Student: How does a binder hold on to a surface where acidic side chains and exposed loop backbone lie beside greasy helical patches? Polar groups that give up water need new partners, while nonpolar ones need a close fit. The target is a DUF1059 domain-containing protein from the TACK group, and the binder is a 91-residue minibinder.

Target sequence: MTLSINCKDVGDPVCTHTMYGETEEELMENAKKHGIEVHGYTEESFEEEMAKNLENFRKVIKTT

Starting binder: SDKDILQVPFFEGRQKGILKQIKRAERLRRRGKRSKRRFKRLLRRIKRFVRRLRRKSKFIKRILRRAGDPKKLRKLKRMLREIERRLKKLN

Predicted complex (target, then binder):
């Protein structure tokens, strides 16, 4: 079961990147890596926002 | 409104992260010539991040106006201005 989330739903409307993972942990790690590299998060700022918004983040995860 | 619930907080997280990267660039500049290559590389990355932030800000401002949250809109604009002000000084 592959989990995914589109960057445009949480990040940038012109960003066409889709993050994938076989678990939520893997998906969140891949989303963090993308956010740091492309969008300017630090590890701390991404983790803070993810922790505060975890239930809402789960609502936008797609299953393939 | 369900889509909006992540857009604003994650945008705020990007603003915070970019500001931290700017402060890191300010520290690198203060170290002088030994940090010049690292400073230029980081400044280039920051410029890319701010360009993307500017594009997203138009969408986020629209969300906040539709939600009727003028306090959060003002706070977000204030942070954007601070980021732009500091970036101009680094150039």
């Amino acid at each position: 079961m592959t989990l995914s989330i589109n960057c445009k739903d949480v990040g940038d409307p012109v960003c066409t990147h889709t993050m994938y993972g076989e678990t939520e942990e893997e998906l969140m790690e891949n989303a963090k890596k993308h956010g740091i590299e492309v969008h300017g998060y630090t590890e701390e700022s991404f983790e803070e926002e993810m922790a505060k918004n975890l239930e809402n983040f789960r609502k936008v995860i797609k299953t393939t | 409104s369900d889509k909006d619930i992540l857009q604003v907080p994650f945008f705020e997280g990007r603003q915070k992260g970019i500001l931290k990267q700017i402060k890191r660039a300010e520290r690198l500049r203060r170290r002088g010539k030994r940090s010049k290559r690292r400073f230029k590389r980081l400044l280039r990355r920051i410029k890319r991040f701010v360009r993307r932030l500017r594009r997203k800000s138009k969408f986020i401002k629209r969300i906040l106006r539709r939600a009727g949250d003028p306090k959060k809109l003002r706070k977000l604009k204030r942070m954007l201005r601070e980021i732009e002000r500091r970036l101009k000084k680094l150039n």

Tutor: We can examine that by comparing each variant with the baseline, the best design so far. All structures and outcomes here are computed, so experiments might tell a different story.

Student: In which direction does the first trial, Phe10 to Ile in the binder's first helix, push binding?

Tutor: Downward, by prediction. The phenylalanine ring nestles among the target's Tyr41, Phe46, Glu49 and Met50. Isoleucine keeps the backbone hydrogen bond to Tyr41 but trades that packing for contact with target Val10. It probably cannot fill the space the ring occupies.

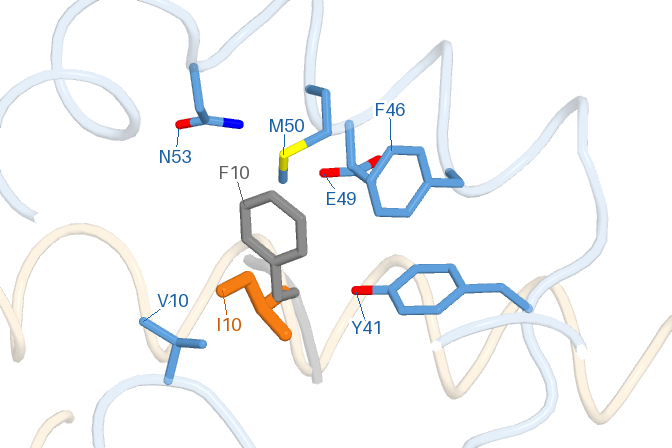
Binder Phe10 to Ile, with the old side chain gray, the new one orange, and target residues including Tyr41, Phe46 and Met50 blue. Only one of the repeated predictions is pictured each time, with dashes for its possible hydrogen bonds; the description keeps to bonds found in a majority of the models.

Student: Is Arg14 to Lys in the first helix, with Arg52 to Tyr in the second, likely to strengthen binding?

Tutor: No, it is predicted to weaken it greatly. Arg14 hydrogen-bonds to the backbone of target Gly11 and lies against His39 and Tyr41, while Arg52 forms a salt bridge with target Asp12 and touches Val38. The variant cannot be placed reliably on the target, and neither change can be blamed alone.

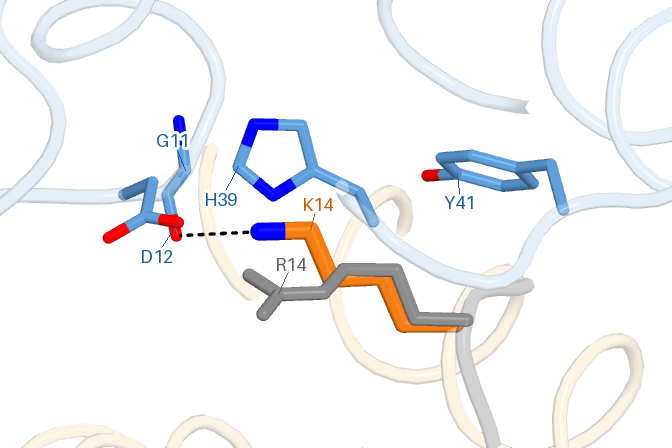
Binder Arg14 to Lys beside target Gly11, Asp12, His39 and Tyr41.

Student: Assess whether Gly17 to Ser, in the first helix, damages binding.

Tutor: It does; predicted binding suffers badly. Glycine only grazes the target here. Serine adds hydrogen bonds to target Gly40, Thr42 and Ser45, but binder Gly13 loses its bond to Ser45, and binder Lys16 its salt bridges to target Glu48 and Glu49. Even a small side chain may disturb how the helix sits.

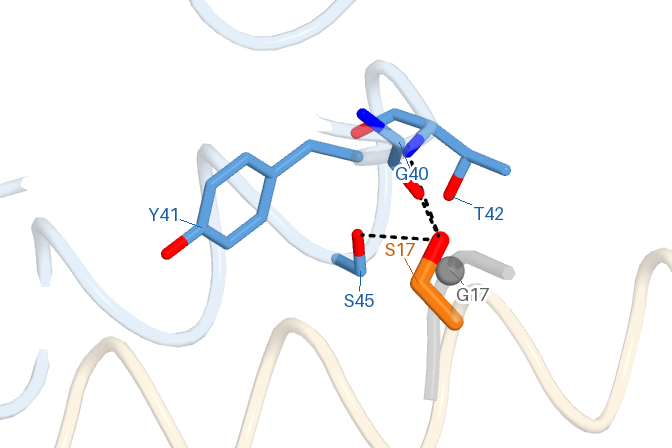
Binder Gly17 to Ser beside target Gly40, Tyr41, Thr42 and Ser45.

Student: How does Gln21 to Asn, a turn further along, stack up against the baseline?

Tutor: Ahead of it in the predictions, so the change is carried forward. Glutamine hardly engages the target loop from Gly40 to Thr42, whereas asparagine hydrogen-bonds to the Gly40 backbone. Being one methylene shorter seems to put the amide at a suitable distance.

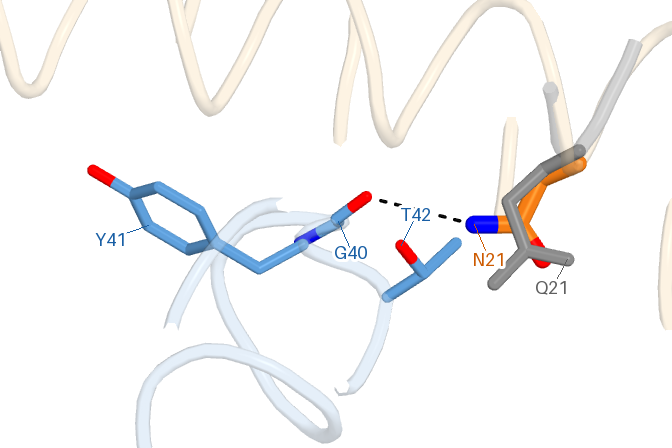
Binder Gln21 to Asn beside target Gly40, Tyr41 and Thr42.

Student: Which way does Asp2 to Val, at the start of the first helix, push binding?

Tutor: Nowhere; predicted binding stays about level, and Asp2 remains. Valine rests against target Asn56, Lys59 and Val60, which aspartate only brushes, but binder Ile5 loses contact with Asn56. The gain and loss may cancel.

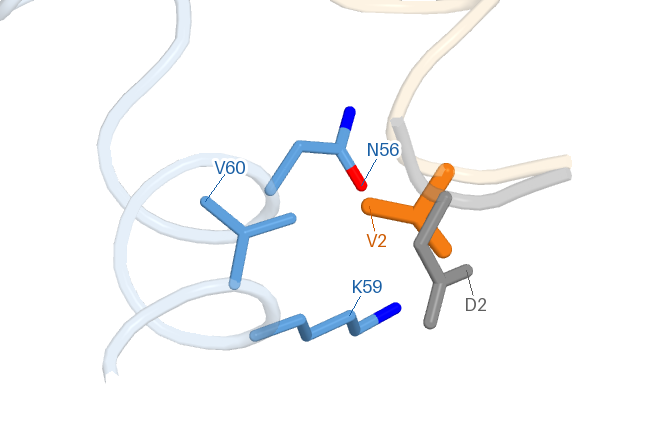
Binder Asp2 to Val beside target Asn56, Lys59 and Val60.

Student: Is Arg14 to Val likely to strengthen binding?

Tutor: No, the prediction is weaker binding. Valine still touches target His39 and Tyr41, as arginine does, but binder Phe10 loses its packing against Tyr41, and binder Gln7 its contacts with target Asp9 and Val10. The long arginine may help seat its neighbors, and its charge suits an acidic region.

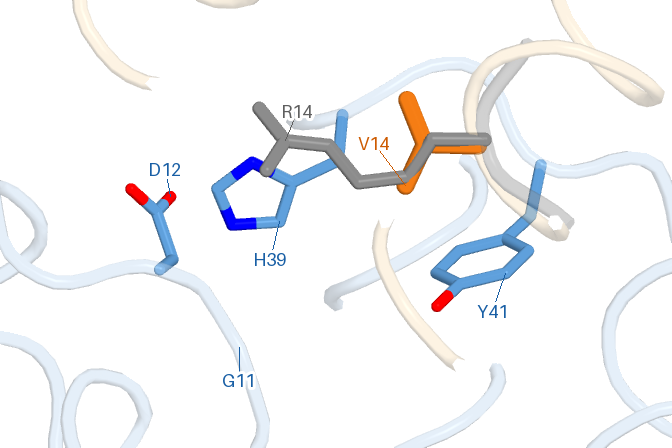
Binder Arg14 to Val beside target Gly11, Asp12, His39 and Tyr41.

Student: Assess whether Ile5 to Glu in the first helix, with Lys89 to Ala in the third, damages binding.

Tutor: It doesn't; modelled binding improves, and both changes join the baseline. Position 5 touches target Asn56 before and after, and position 89 has no lasting contact either way, so the contacts don't explain the gain. Both changes reduce the binder's large positive charge, which might matter, but neither can take the credit alone.

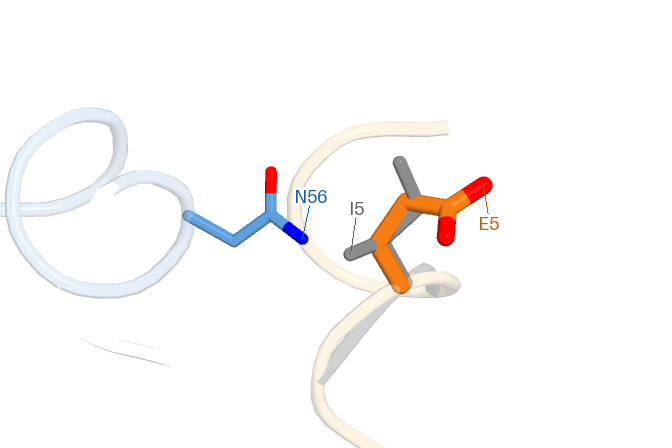
Binder Ile5 to Glu beside target Asn56.

Student: How does Gln7 to Phe in the first helix, with Arg55 to Ile in the second, compare with the baseline?

Tutor: Roughly level in predicted binding, so neither is kept. Phenylalanine retains glutamine's contact with target Gly11 and adds Val10, while isoleucine touches target Val14 as arginine does. Extra nonpolar surface at these two positions apparently buys little.

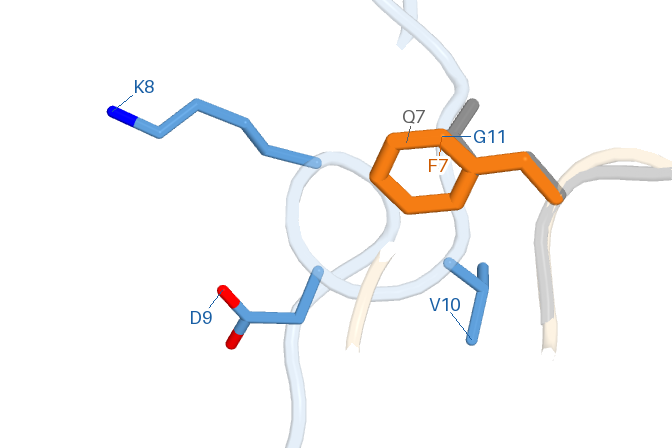
Binder Gln7 to Phe beside target Lys8, Asp9, Val10 and Gly11.

Student: In which direction do Gln7 to Asn and Arg55 to Val together push binding?

Tutor: Neither way, by prediction, and the baseline stands. The shorter side chains draw back from target Gly11 and Val14, respectively, and binder Lys16 loses its salt bridge to target Glu48. These contacts seem to bear little of the load.

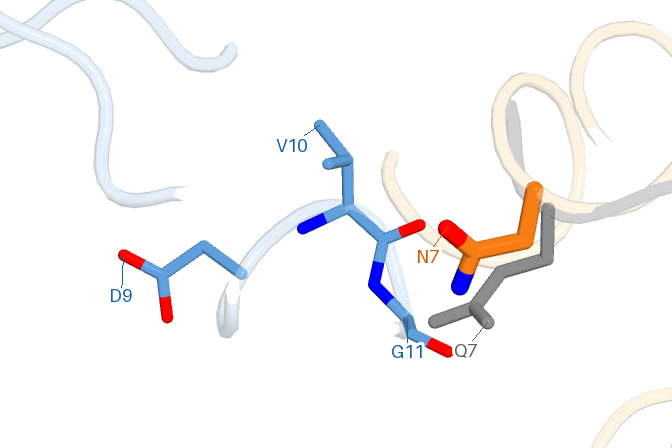
Binder Gln7 to Asn beside target Asp9, Val10 and Gly11.

Student: Is Arg52 to Glu likely to strengthen binding?

Tutor: No, it is predicted to be about neutral, so Arg52 stays. Arginine leans on target Val38, whereas glutamate hydrogen-bonds to target His39 and sits near the similarly charged Asp12. That bond, and a new salt bridge from binder Arg14 to Asp12, may offset the repulsion.

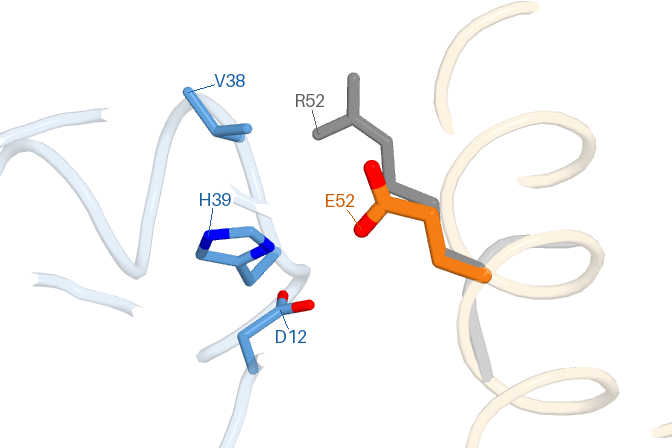
Binder Arg52 to Glu beside target Asp12, Val38 and His39.

Student: Assess whether Phe10 to Asn, with Phe49 to Val in the second helix, damages binding.

Tutor: It does; computed binding suffers severely. The trial removes both the ring lodged by target Tyr41 and Phe46 and the ring covering target Glu37 through Gly40. No dependable bound arrangement emerges. Lost nonpolar burial is a plausible cause, though each change's share is unknown.

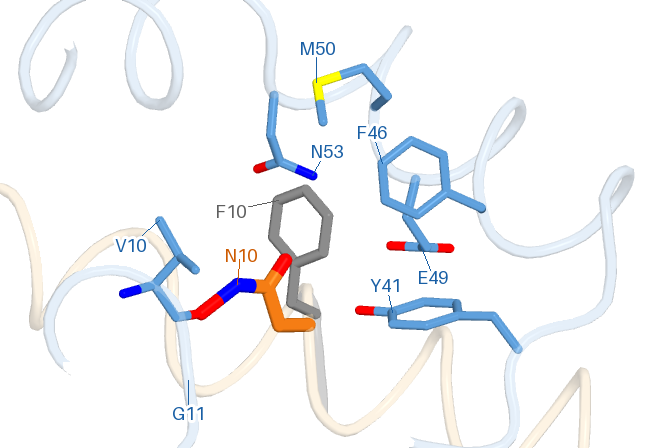
Binder Phe10 to Asn among target residues including Tyr41, Phe46, Glu49 and Met50.

Student: How does Phe10 to Val alone stack up?

Tutor: Behind the baseline, in the predictions. The backbone hydrogen bond to target Tyr41 survives, but the packing against Tyr41, Phe46, Glu49 and Met50 disappears. As with isoleucine, being hydrophobic seems insufficient without the ring's size and shape.

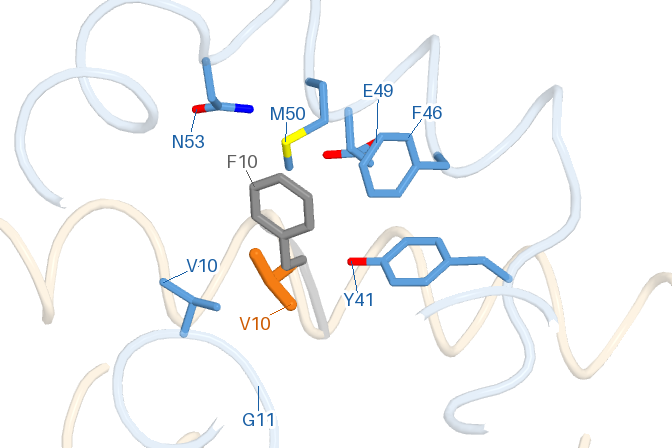
Binder Phe10 to Val among target residues including Tyr41, Phe46, Glu49 and Met50.

Student: Where does Gly13 to Met in the first helix, with Lys56 to Ser in the second, push binding?

Tutor: Steeply downward, by prediction. Glycine's backbone hydrogen-bonds to target Ser45. Methionine instead presses against target Tyr41, Ser45, Phe46 and Glu49, and binder Phe10 loses its hold on Tyr41 and Phe46. Serine swaps lysine's contacts with target Gly11 and Pro13 for a hydrogen bond to Asp12. Crowding by methionine looks plausible, but this trial cannot separate the two.

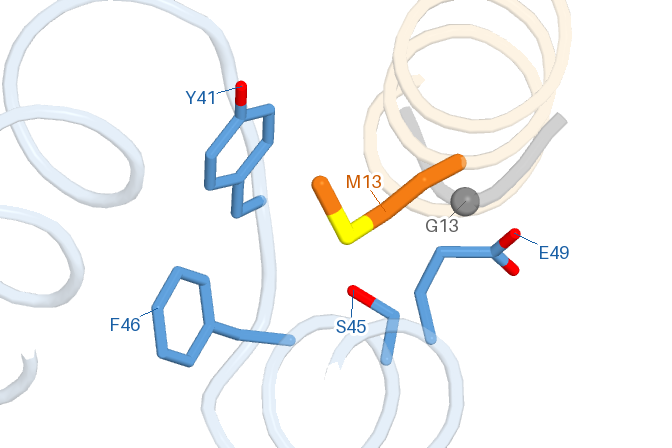
Binder Gly13 to Met beside target Tyr41, Ser45, Phe46 and Glu49.

Student: Is Leu6 to Gln, in the first helix, likely to strengthen binding?

Tutor: No, binding is expected to be far weaker. Leucine sits against target Asn56, Phe57 and Val60. Glutamine touches Lys59 in place of Phe57, and binder Phe10 loses its packing with target Tyr41. A polar amide is probably a poor match for this greasy patch.

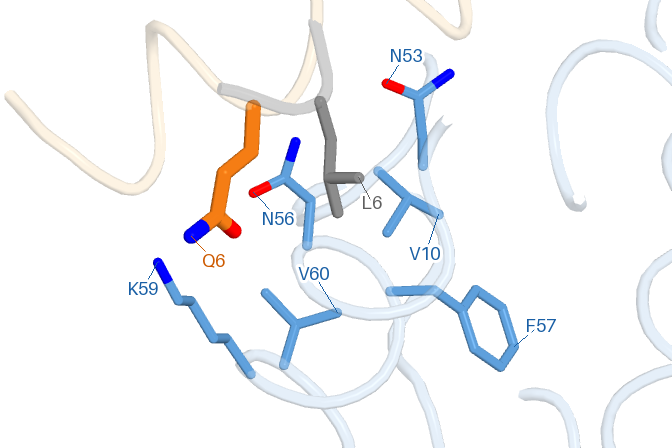
Binder Leu6 to Gln near target residues including Asn56, Phe57, Lys59 and Val60.

Student: Assess whether Gly13 to Val damages binding.

Tutor: It does; predicted binding falls sharply. Valine contacts target Tyr41, Ser45 and Glu49, but the backbone hydrogen bond to Ser45 goes, as does binder Lys16's salt bridge to target Glu48. This single change suggests that the helix needs a close approach here, which added bulk obstructs.

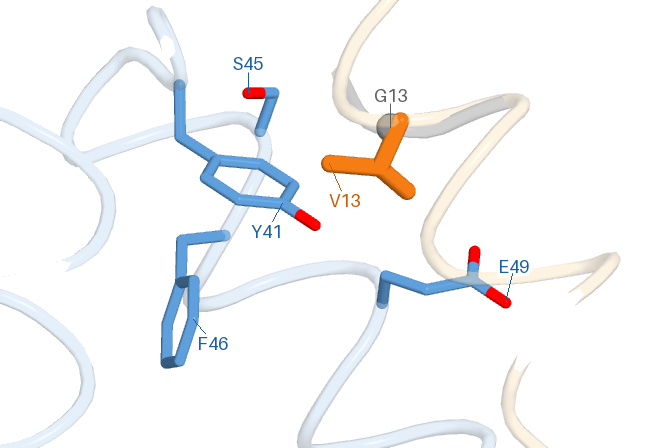
Binder Gly13 to Val beside target Tyr41, Ser45, Phe46 and Glu49.

Student: How does Gly17 to Asn with Arg52 to Tyr measure up against the baseline?

Tutor: Far behind it in the predictions. In the baseline, Gly17 skims the target around Gly40 and Ser45, and Arg52 touches target Val38. The variant's placement is too uncertain to describe. Crowding at position 17 would fit the serine result, but Tyr52 is also in an earlier poor pair and may contribute.

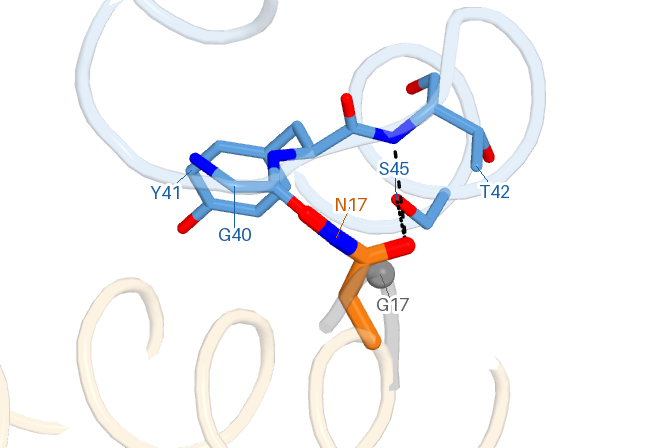
Binder Gly17 to Asn beside target Gly40, Tyr41, Thr42 and Ser45.

Student: In which direction does Lys56 to Ser alone push binding?

Tutor: Upward, by prediction, and it enters the baseline. Serine gives up lysine's contacts with target Gly11 and Pro13 and hydrogen-bonds to Asp12. Binder Leu6 gains contact with target Val10, and binder Gln7 bonds to the backbone of target Lys8 and Val10. The smaller residue may let this region settle closer. The result also points to methionine as the problem in the earlier pairing.

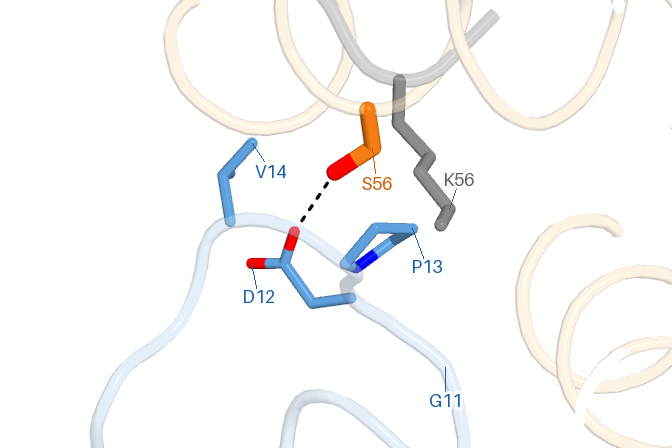
Binder Lys56 to Ser beside target Gly11, Asp12, Pro13 and Val14.

Student: Is Arg45 to Lys, in the second helix, likely to strengthen binding?

Tutor: No, it is modelled as roughly neutral, and Arg45 stays. Arginine hydrogen-bonds to the backbone of target Ile36 and Glu37, while lysine finds no stable partner. Those bonds may be worth little more than the bonds to water they replace.

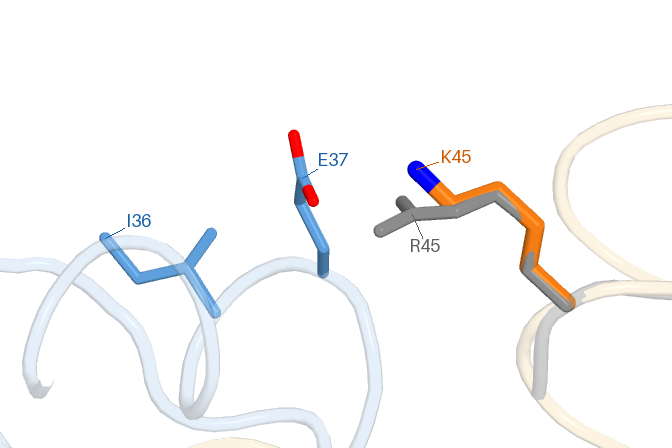
Binder Arg45 to Lys beside target Ile36 and Glu37.

Student: Assess whether Gly13 to Met with Lys20 to Glu, both in the first helix, damages binding.

Tutor: It does; predicted binding suffers heavily. Methionine again replaces glycine's hydrogen bond to target Ser45 with side-chain packing, and binder Phe10 loses its backbone bond to target Tyr41. Glutamate keeps lysine's contact with target Thr42 but forfeits the salt bridge to Glu44. This fits the other position 13 trials, though the charge reversal may add to the cost.

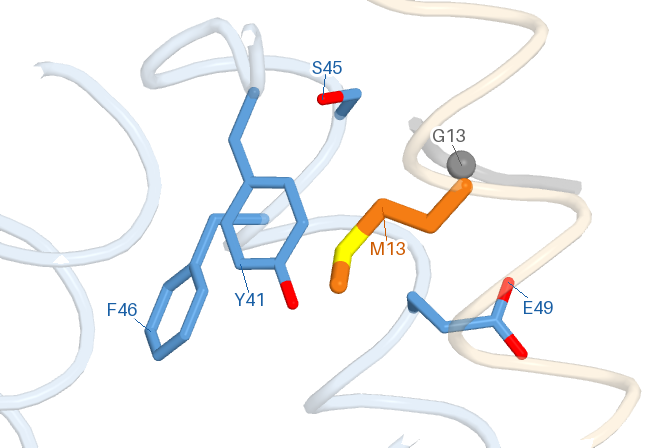
Binder Gly13 to Met with target Tyr41, Ser45, Phe46 and Glu49.

Student: Which design comes out best overall?

Tutor: The one carrying Ile5 to Glu, Gln21 to Asn, Lys56 to Ser and Lys89 to Ala. Its predicted binding is far better than the starting design's, and its interface is modelled with confidence.

Final binder: SDKDELQVPFFEGRQKGILKNIKRAERLRRRGKRSKRRFKRLLRRIKRFVRRLRRSSKFIKRILRRAGDPKKLRKLKRMLREIERRLKALN

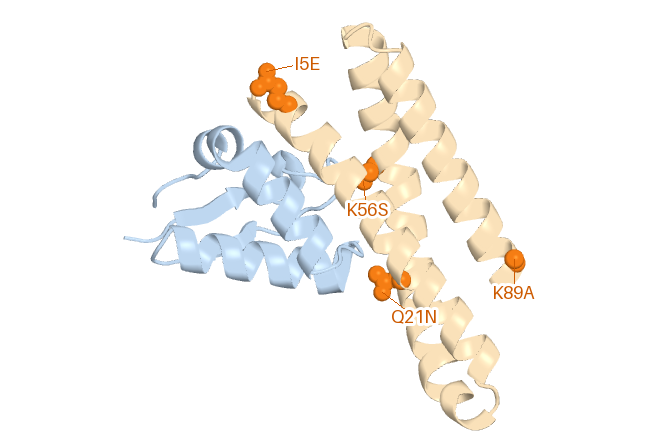
The whole final complex, with the target pale blue, the binder pale orange, and side chains that differ from the start as orange spheres.

Student: What does this target want from a binder?

Tutor: The predictions favor a first helix with two nonpolar anchors: an aromatic Phe10 among target Tyr41, Phe46 and Met50, and an aliphatic Leu6 against target Phe57 and Val60. They favor glycine at binder positions 13 and 17, where the helix passes close to the target, and the long, positive Arg14 near target Asp12, His39 and Tyr41.

At the target's loops, they favor short polar partners, with binder Asn21 bonding to the Gly40 backbone and binder Ser56 to Asp12. Binder Phe49 covers target Glu37 through Gly40 and seems worth keeping, although its contribution is never isolated. Binder Glu5 and Ala89 are supported only as a pair, while positions 2, 7, 45, 52 and 55 tolerate at least some substitution.

The predictions argue against shrinking the binder's Phe10, making Leu6 polar, shortening Arg14 to valine, or adding side chains at Gly13 and Gly17, even when those side chains make new contacts.